Nanobody substitutions against a bacterial dihydrolipoamide acyltransferase

Target, bacterial dihydrolipoamide acyltransferase (possibly a single domain): MATEIRIPKLGMSATEMTLVEWMFGDGEEVAKGDVIYTVETDKSTTEIEAQASGTIHPTGEEGKVYKVGDLIGTID

Starting nanobody, numbered sequentially rather than by an antibody scheme: QVQLQESGGGLVQAGGSLRLSCAASGSSISNRDGGWYRQAPGKEREFVAAIDKSGLKGYADSVKGRFTISRDNAKNTVYLQMNSLKPEDTAVYYCAVDEPGSLIWDYWGQGTQVTVSS

All structures and binding outcomes here are predictions, with no affinity measurements behind them.

Step 1 makes p.Leu56Phe in the nanobody's CDR2 and is predicted to impair binding. The leucine rests against target Pro8, Ile48 and Gln51, whereas the phenylalanine variant cannot be placed reliably. A rigid ring may fit poorly in this starting arrangement. The starting design remains the incumbent, the best so far.

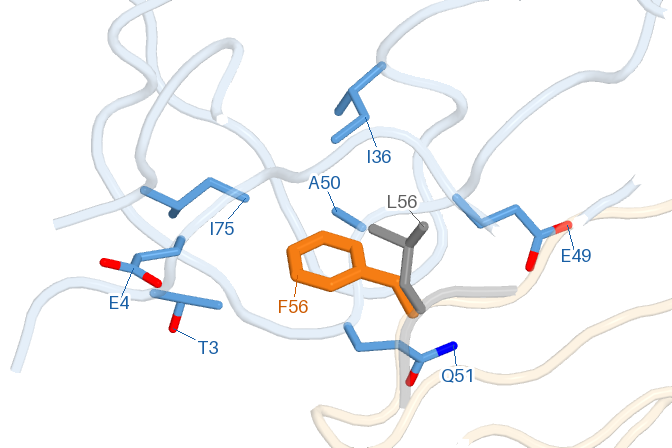
p.Leu56Phe near target Thr3, Ile36, Gln51 and Ile75, with the old side chain gray, the new one orange and target residues blue. Throughout, dashed lines are the polar contacts of just the one model drawn; only those that persist from model to model count as bonds in the text.

Step 2 combines p.Ala50Trp in CDR2 with p.Leu103Phe and p.Ile104Phe in CDR3, and the modelled interaction gets much stronger. Binder Ala50 only grazes target Lys9 and Leu10, but the tryptophan lies against Pro8, Lys9 and Ile48. Phe103 keeps the leucine's contact with target Thr15 while losing Val68 and a backbone hydrogen bond to Lys9. Phe104 now makes such a bond and meets target Ser13 and Thr15, where the isoleucine hardly engaged.

Elsewhere, binder Leu56 trades target Pro8 for Ile5, and binder Tyr59 and Trp105 lose hydrogen bonds to the backbone of target Glu47 and Gly11, respectively. Broader aromatic coverage plausibly outweighs these losses, though no substitution can be credited alone. All three enter the incumbent.

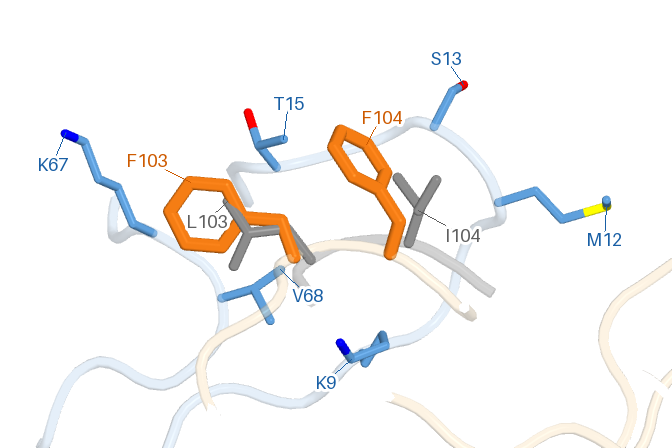
p.Leu103Phe and p.Ile104Phe beside target Lys9, Ser13, Thr15 and Val68.

Step 3, p.Asp33Gly in CDR1 with p.Leu56Thr in CDR2, scores far below the incumbent. Asp33 sits at the margin of target Lys9, and Leu56 covers Ile5, Ile48 and Gln51. The variant has no dependable placement. Threonine offers the isoleucines less nonpolar surface, and glycine removes a charge near the lysine, so either could contribute.

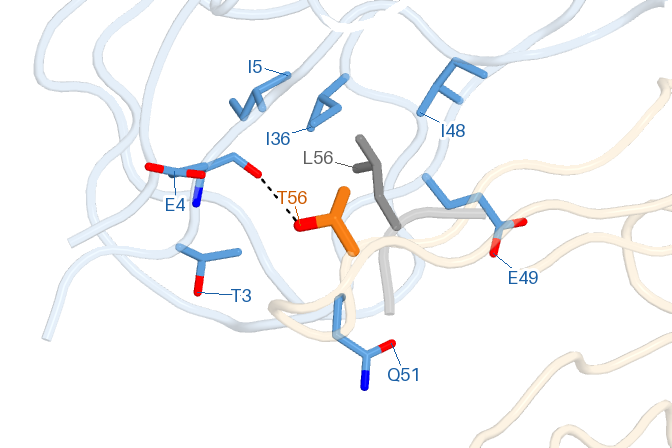
p.Leu56Thr with target Ile5, Ile48 and Gln51.

Step 4 pairs p.Leu56Phe in CDR2 with p.Phe103Tyr in CDR3 and is predicted to improve binding greatly. Phe56 keeps target Ile5 and Gln51, gives up Ile48, and reaches Thr3, Ile36, Ala50 and Ile75, a largely hydrophobic patch well suited to a ring. Tyr103 stays on target Thr15 and restores the backbone hydrogen bond to Lys9. Binder Trp50 gains target Leu10, while binder Ser54 loses its hydrogen bond to Gln51. Both substitutions are kept. The contrast with step 1 suggests that the value of Phe56 depends on the other binder residues present.

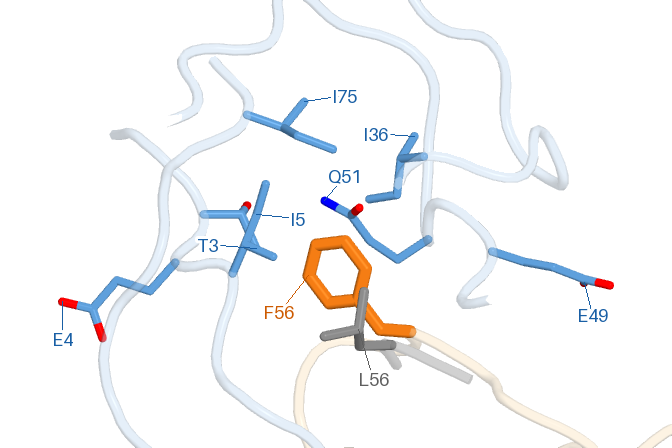
p.Leu56Phe among target Thr3, Ile5, Ile36 and Ile75.

Step 5 introduces p.Ser54Gly in CDR2, and the modelled interaction becomes much weaker. Serine only brushes target Thr3 and Gln51, and glycine still brushes Gln51, so contacts do not explain a loss this large. Added loop flexibility is one possibility. Ser54 stays.

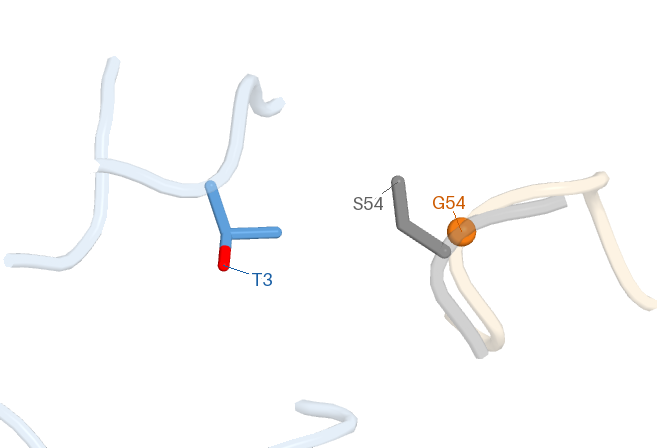
p.Ser54Gly next to target Thr3.

Step 6 brings together p.Asp33Phe in CDR1, p.Gly55Asn in CDR2 and p.Tyr103Phe in CDR3, and scores well below the incumbent, with no reliable bound arrangement. Asp33 and Gly55 lie at the edges of target Lys9 and Gln51, respectively, while Tyr103 engages Lys9 and Thr15. Phe103 was accommodated in step 2, which casts more suspicion on the other two substitutions without isolating either.

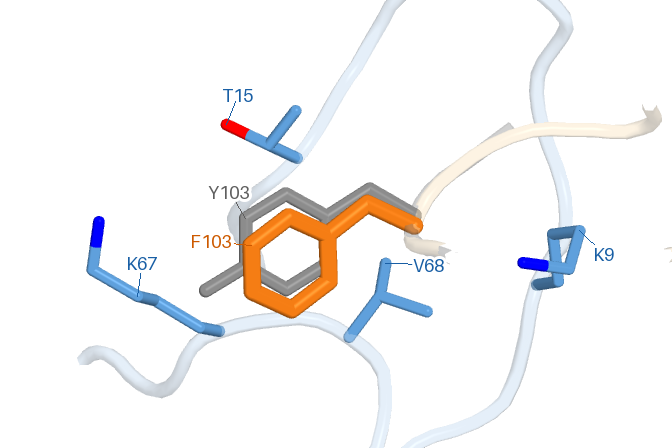
p.Tyr103Phe, laid onto the earlier design's pose, near target Lys9 and Thr15.

Step 7, p.Trp50Tyr with p.Phe56Ile in CDR2, is predicted to impair binding severely. In the incumbent, Trp50 spans target Pro8, Lys9, Leu10 and Ile48, and Phe56 covers the patch around Ile5, Ile36 and Ile75. The variant's position is uncertain. Both replacements are smaller, so keeping aromatic or hydrophobic character may be insufficient without the same shape and reach.

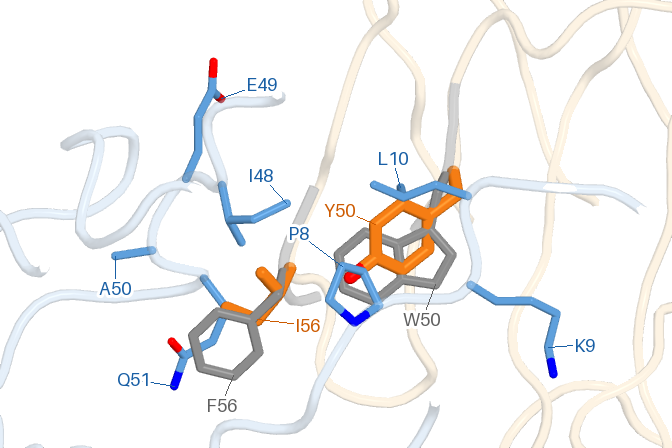
p.Phe56Ile and p.Trp50Tyr, overlaid on the earlier pose, with target Pro8, Lys9, Ile48 and Gln51.

Step 8 makes p.Gly58Ala in CDR2, and the modelled interaction gets stronger. Glycine merely skims the target strand at Thr46, Glu47 and Ile48, whereas alanine settles against Ile48. Its methyl group probably fills a small hydrophobic gap and may also steady the backbone next to binder Lys57, which hydrogen-bonds to target Glu49 through the main chain. Ala58 joins the incumbent.

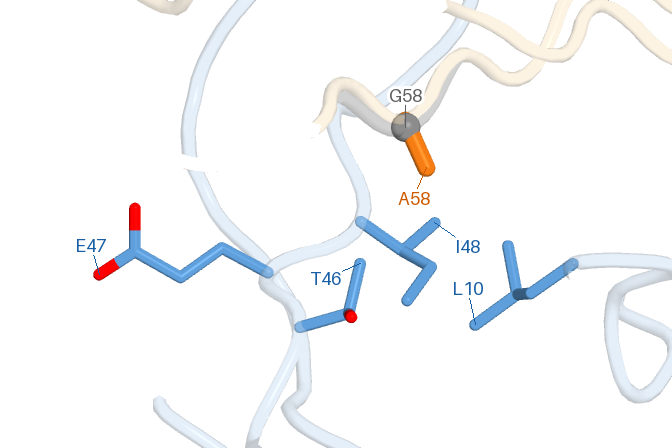
p.Gly58Ala beside target Thr46, Glu47 and Ile48.

Step 9 applies p.Ser54Thr and p.Gly55Asp in CDR2. The pair scores far below the incumbent and cannot be placed with confidence. Ser54 lightly touches target Thr3, Glu4 and Gln51, and Gly55 only grazes Gln51, so little direct contact is at stake. The loop may need glycine's backbone freedom, or the new carboxylate may be unwelcome near target Glu4.

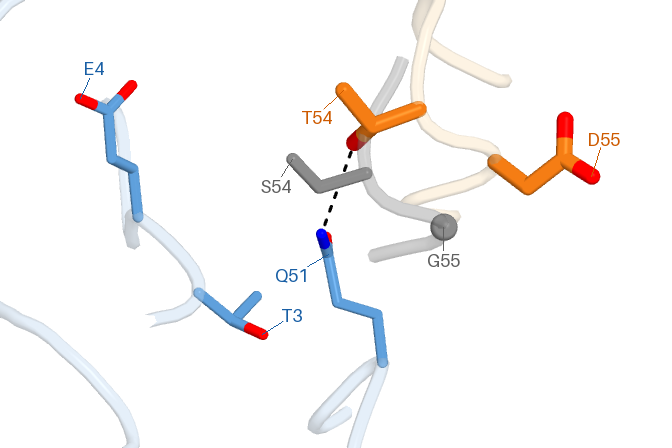
p.Ser54Thr and p.Gly55Asp near target Thr3, Glu4 and Gln51.

Step 10 joins p.Trp50Val in CDR2 to p.Asp98Tyr in CDR3, and the modelled interaction weakens sharply, leaving no trustworthy complex. Trp50 had covered target Pro8, Lys9 and Ile48, and Asp98 had formed a salt bridge with Lys9. Valine is much shorter and tyrosine is uncharged, so the lysine probably loses both nonpolar cover and its charge partner.

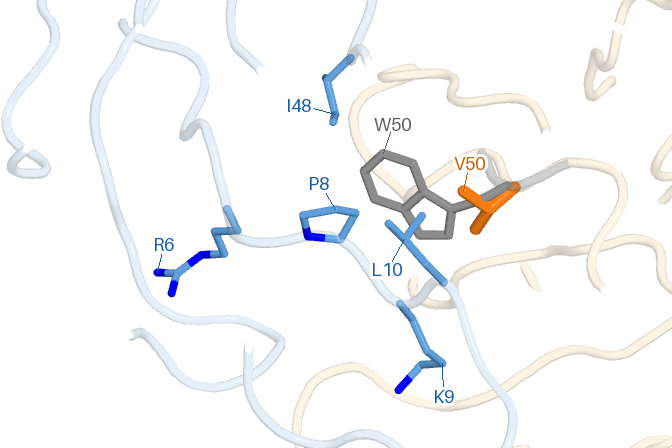
p.Trp50Val, superimposed on the earlier pose, with target Pro8, Lys9 and Ile48.

Step 11, p.Phe104Tyr in CDR3, scores about level with the incumbent. Tyrosine preserves the backbone hydrogen bond to target Lys9 and the contact with Thr15, but loses Ser13. The added hydroxyl finds no evident partner, and either ring seems adequate. Phe104 is retained.

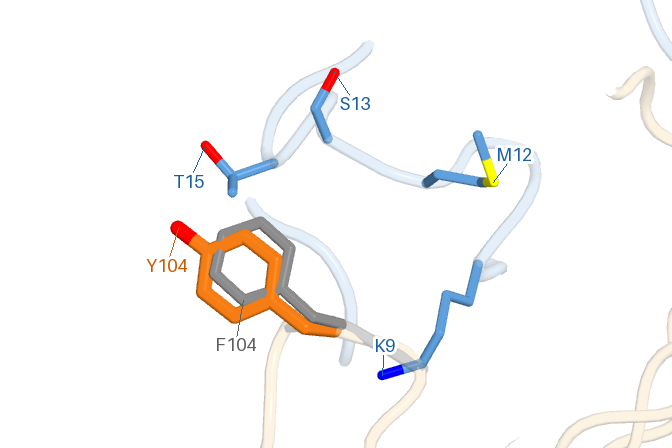
p.Phe104Tyr beside target Lys9, Ser13 and Thr15.

Step 12 makes p.Gly55Gln and p.Phe56Arg in CDR2 and is predicted to impair binding heavily. Gly55 is peripheral, near target Gln51, but Phe56 now touches Ile48 as well as Ile5, Ile36 and Ile75. No reliable placement emerges. A charged arginine is likely a poor match for these isoleucines, although the glutamine may share responsibility.

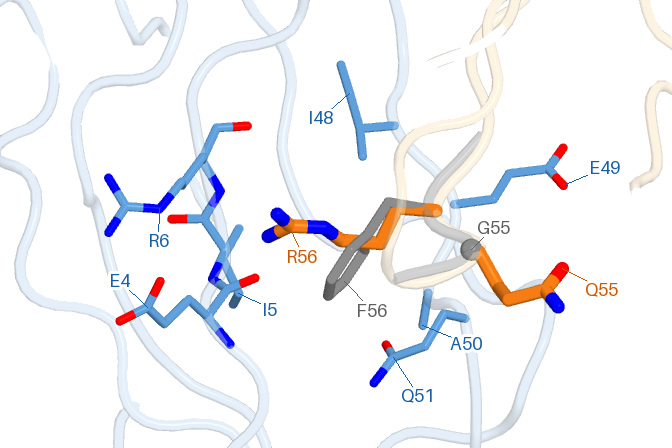
p.Phe56Arg and p.Gly55Gln, laid onto the earlier pose, near target Ile5, Ile48 and Gln51.

Step 13 combines p.Trp50Leu, p.Ser54Gly and p.Phe56Leu, all in CDR2. The modelled interaction is far weaker, and its geometry is uncertain. Leucines replace the rings that flank target Ile48 and presumably cover less surface. However, p.Ser54Gly was very costly by itself in step 5, so the leucines' share cannot be judged.

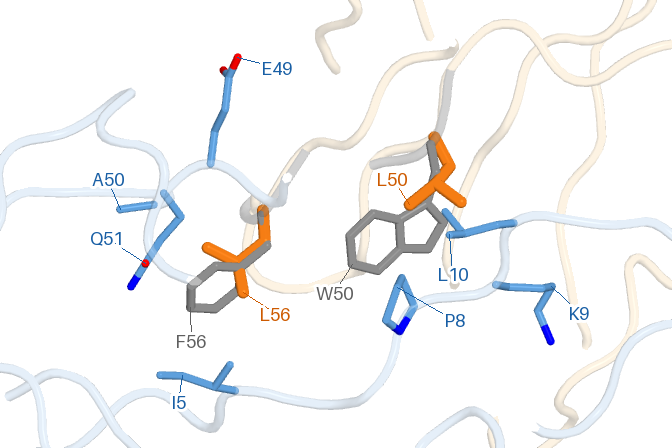
p.Phe56Leu and p.Trp50Leu, overlaid on the earlier pose, with target Ile5, Pro8, Lys9 and Gln51.

Step 14 introduces p.Tyr103Pro in CDR3 and leaves predicted binding essentially unchanged. Proline gives up the backbone hydrogen bond to target Lys9, keeps Thr15 and adds Val68, while binder Phe104 loses target Ser13. The new nonpolar contact may offset the losses, and an aromatic side chain appears dispensable here. The incumbent keeps Tyr103.

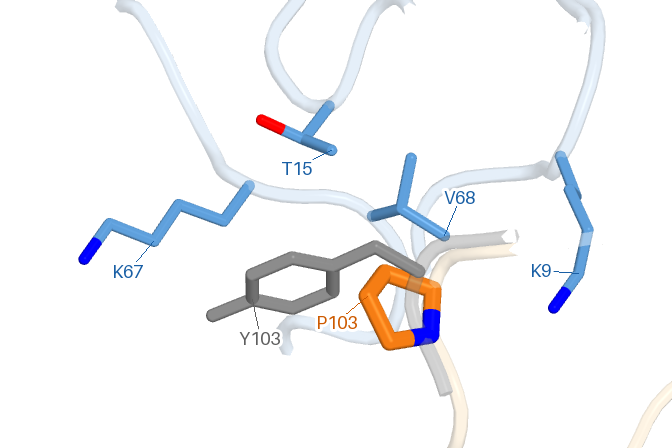
p.Tyr103Pro near target Lys9, Thr15 and Val68.

Step 15, p.Lys57Arg in CDR2 with p.Asp98Lys and p.Tyr103Asn in CDR3, scores far lower than the incumbent and yields no dependable complex. Lys57 bonds to target Glu49 through its backbone, which arginine could also do, and Tyr103, on target Thr15, has just proved replaceable by proline. The likeliest culprit, though not isolated, is the charge reversal at binder position 98, which would turn the salt bridge with target Lys9 into repulsion.

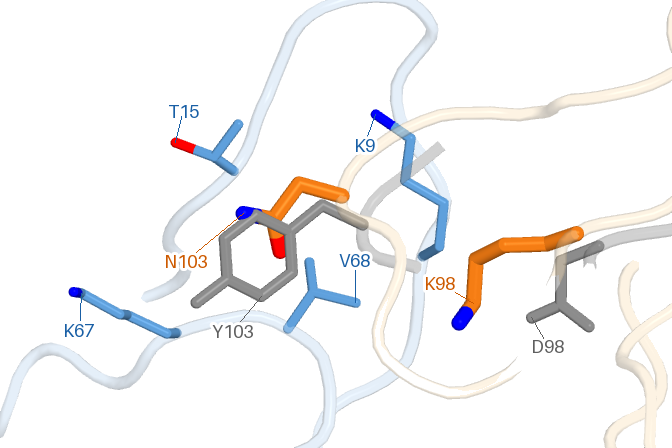
p.Tyr103Asn and p.Asp98Lys with target Lys9, Thr15 and Val68.

Step 16 pairs p.Trp50Ala in CDR2 with p.Tyr103Leu in CDR3, and is predicted to impair binding greatly, with no well-defined placement. Both restore starting residues. Leucine at this position originally engaged target Lys9 and Thr15, as the tyrosine does, whereas alanine hardly reached the target. Losing the tryptophan's cover of Pro8, Lys9 and Ile48 is therefore the more plausible cause.

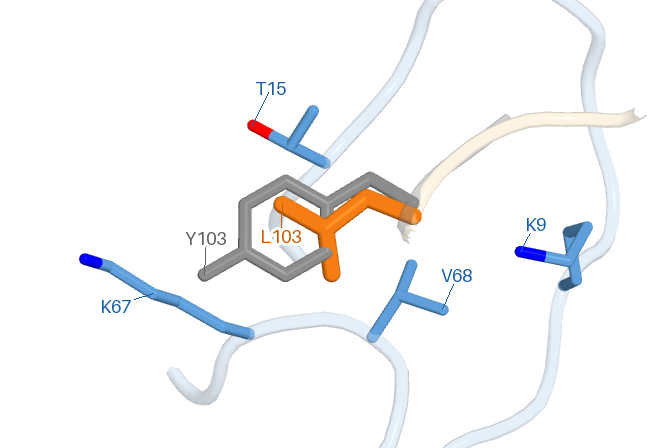
p.Tyr103Leu, superimposed on the earlier pose, beside target Lys9, Thr15 and Val68.

Step 17 alters CDR3 with p.Ser102Trp, p.Tyr103Asp and p.Trp105Glu, and the modelled interaction gets much weaker. Ser102 and Tyr103 had offered backbone hydrogen bonds to target Lys9, and Trp105 had rested against it. The variant cannot be positioned reliably. Extra negative charge does not rescue it, perhaps because the lysine's enclosure depends on loop shape and on nonpolar contact with its hydrocarbon chain.

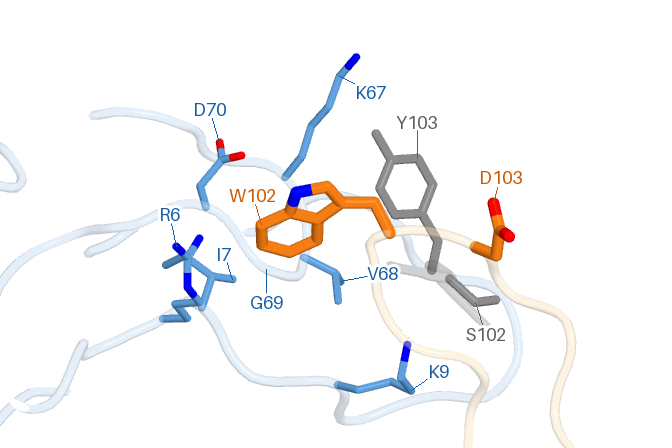
p.Tyr103Asp and p.Ser102Trp near target Arg6, Lys9 and Val68.

Step 18 makes p.Asp33Tyr in CDR1, which scores far below the incumbent and has no credible placement. Aspartate has only marginal contact with target Lys9, yet this substitution alone causes the drop. Its charge may complement the lysine at a distance, or the ring may crowd neighboring loops. Either reading is compatible with steps 3 and 6.

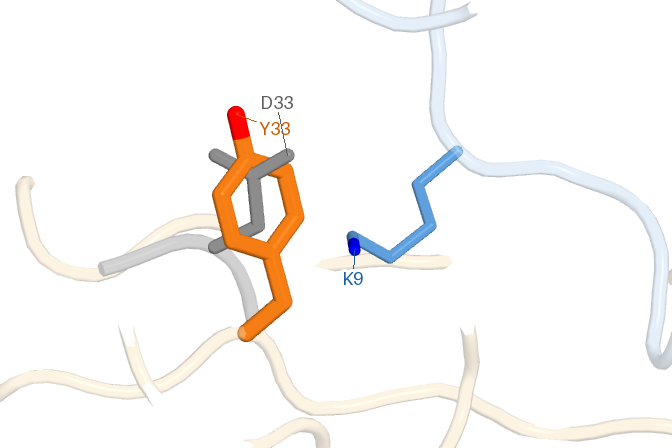
p.Asp33Tyr next to target Lys9.

Step 19, p.Gly55His with p.Phe56Asn in CDR2, is predicted to weaken binding greatly, and the bound arrangement is unresolved. Histidine adds bulk where glycine just skirted target Gln51. Asparagine puts a small polar group where the ring covered target Ile5, Ile36, Ile48 and Ile75, probably leaving that patch poorly filled. The incumbent stands.

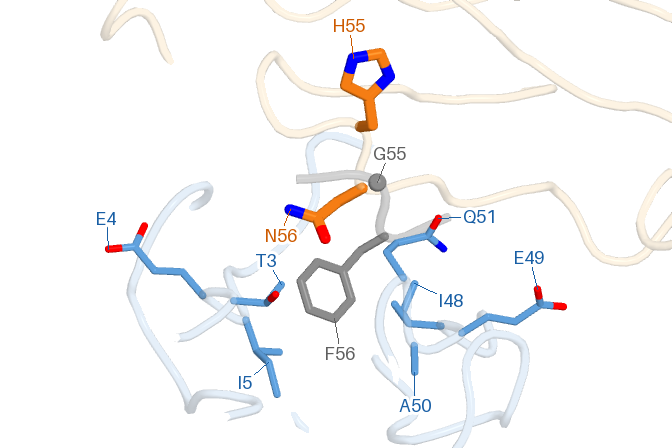
p.Phe56Asn and p.Gly55His near target Ile5, Ile48 and Gln51.

The best design overall is the incumbent from step 8, carrying p.Ala50Trp, p.Leu56Phe, p.Gly58Ala, p.Leu103Tyr and p.Ile104Phe. It scores far above the start and has a confidently modelled interface.

Final sequence: QVQLQESGGGLVQAGGSLRLSCAASGSSISNRDGGWYRQAPGKEREFVAWIDKSGFKAYADSVKGRFTISRDNAKNTVYLQMNSLKPEDTAVYYCAVDEPGSYFWDYWGQGTQVTVSS

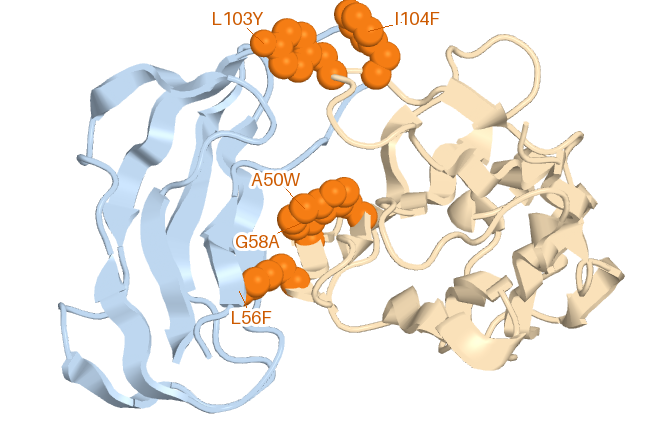
The whole final complex, with the target pale blue, the binder pale orange and side chains that differ from the start as orange spheres.

Against this target, the predictions favor a CDR2 that covers hydrophobic surface: tryptophan at binder position 50 over target Pro8, Lys9 and Ile48, phenylalanine at 56 over Ile5, Ile36, Ile48 and Ile75, and alanine at 58 against Ile48. They also favor enclosing target Lys9 with the charge of binder Asp98, the ring of Trp105 and backbone hydrogen bonds from residues 102 to 104. Near target Thr15, binder position 103 accepts tyrosine or proline, and 104 accepts phenylalanine or tyrosine.

The favored design also retains its Lys57 backbone pairing with target Glu49 and several framework contacts that were never varied: binder Tyr37, Arg45 and Trp108 on target Met12, binder Phe47 on Leu10, and a salt bridge from binder Lys64 to Glu47.

The predictions argue against smaller or polar residues at binder positions 50 and 56, loss of the acid at 98, and replacement of Gly55, although all of these were seen only in combinations. Single substitutions also argue for leaving binder Asp33 and Ser54 alone, since even residues with little direct contact can matter greatly to predicted binding.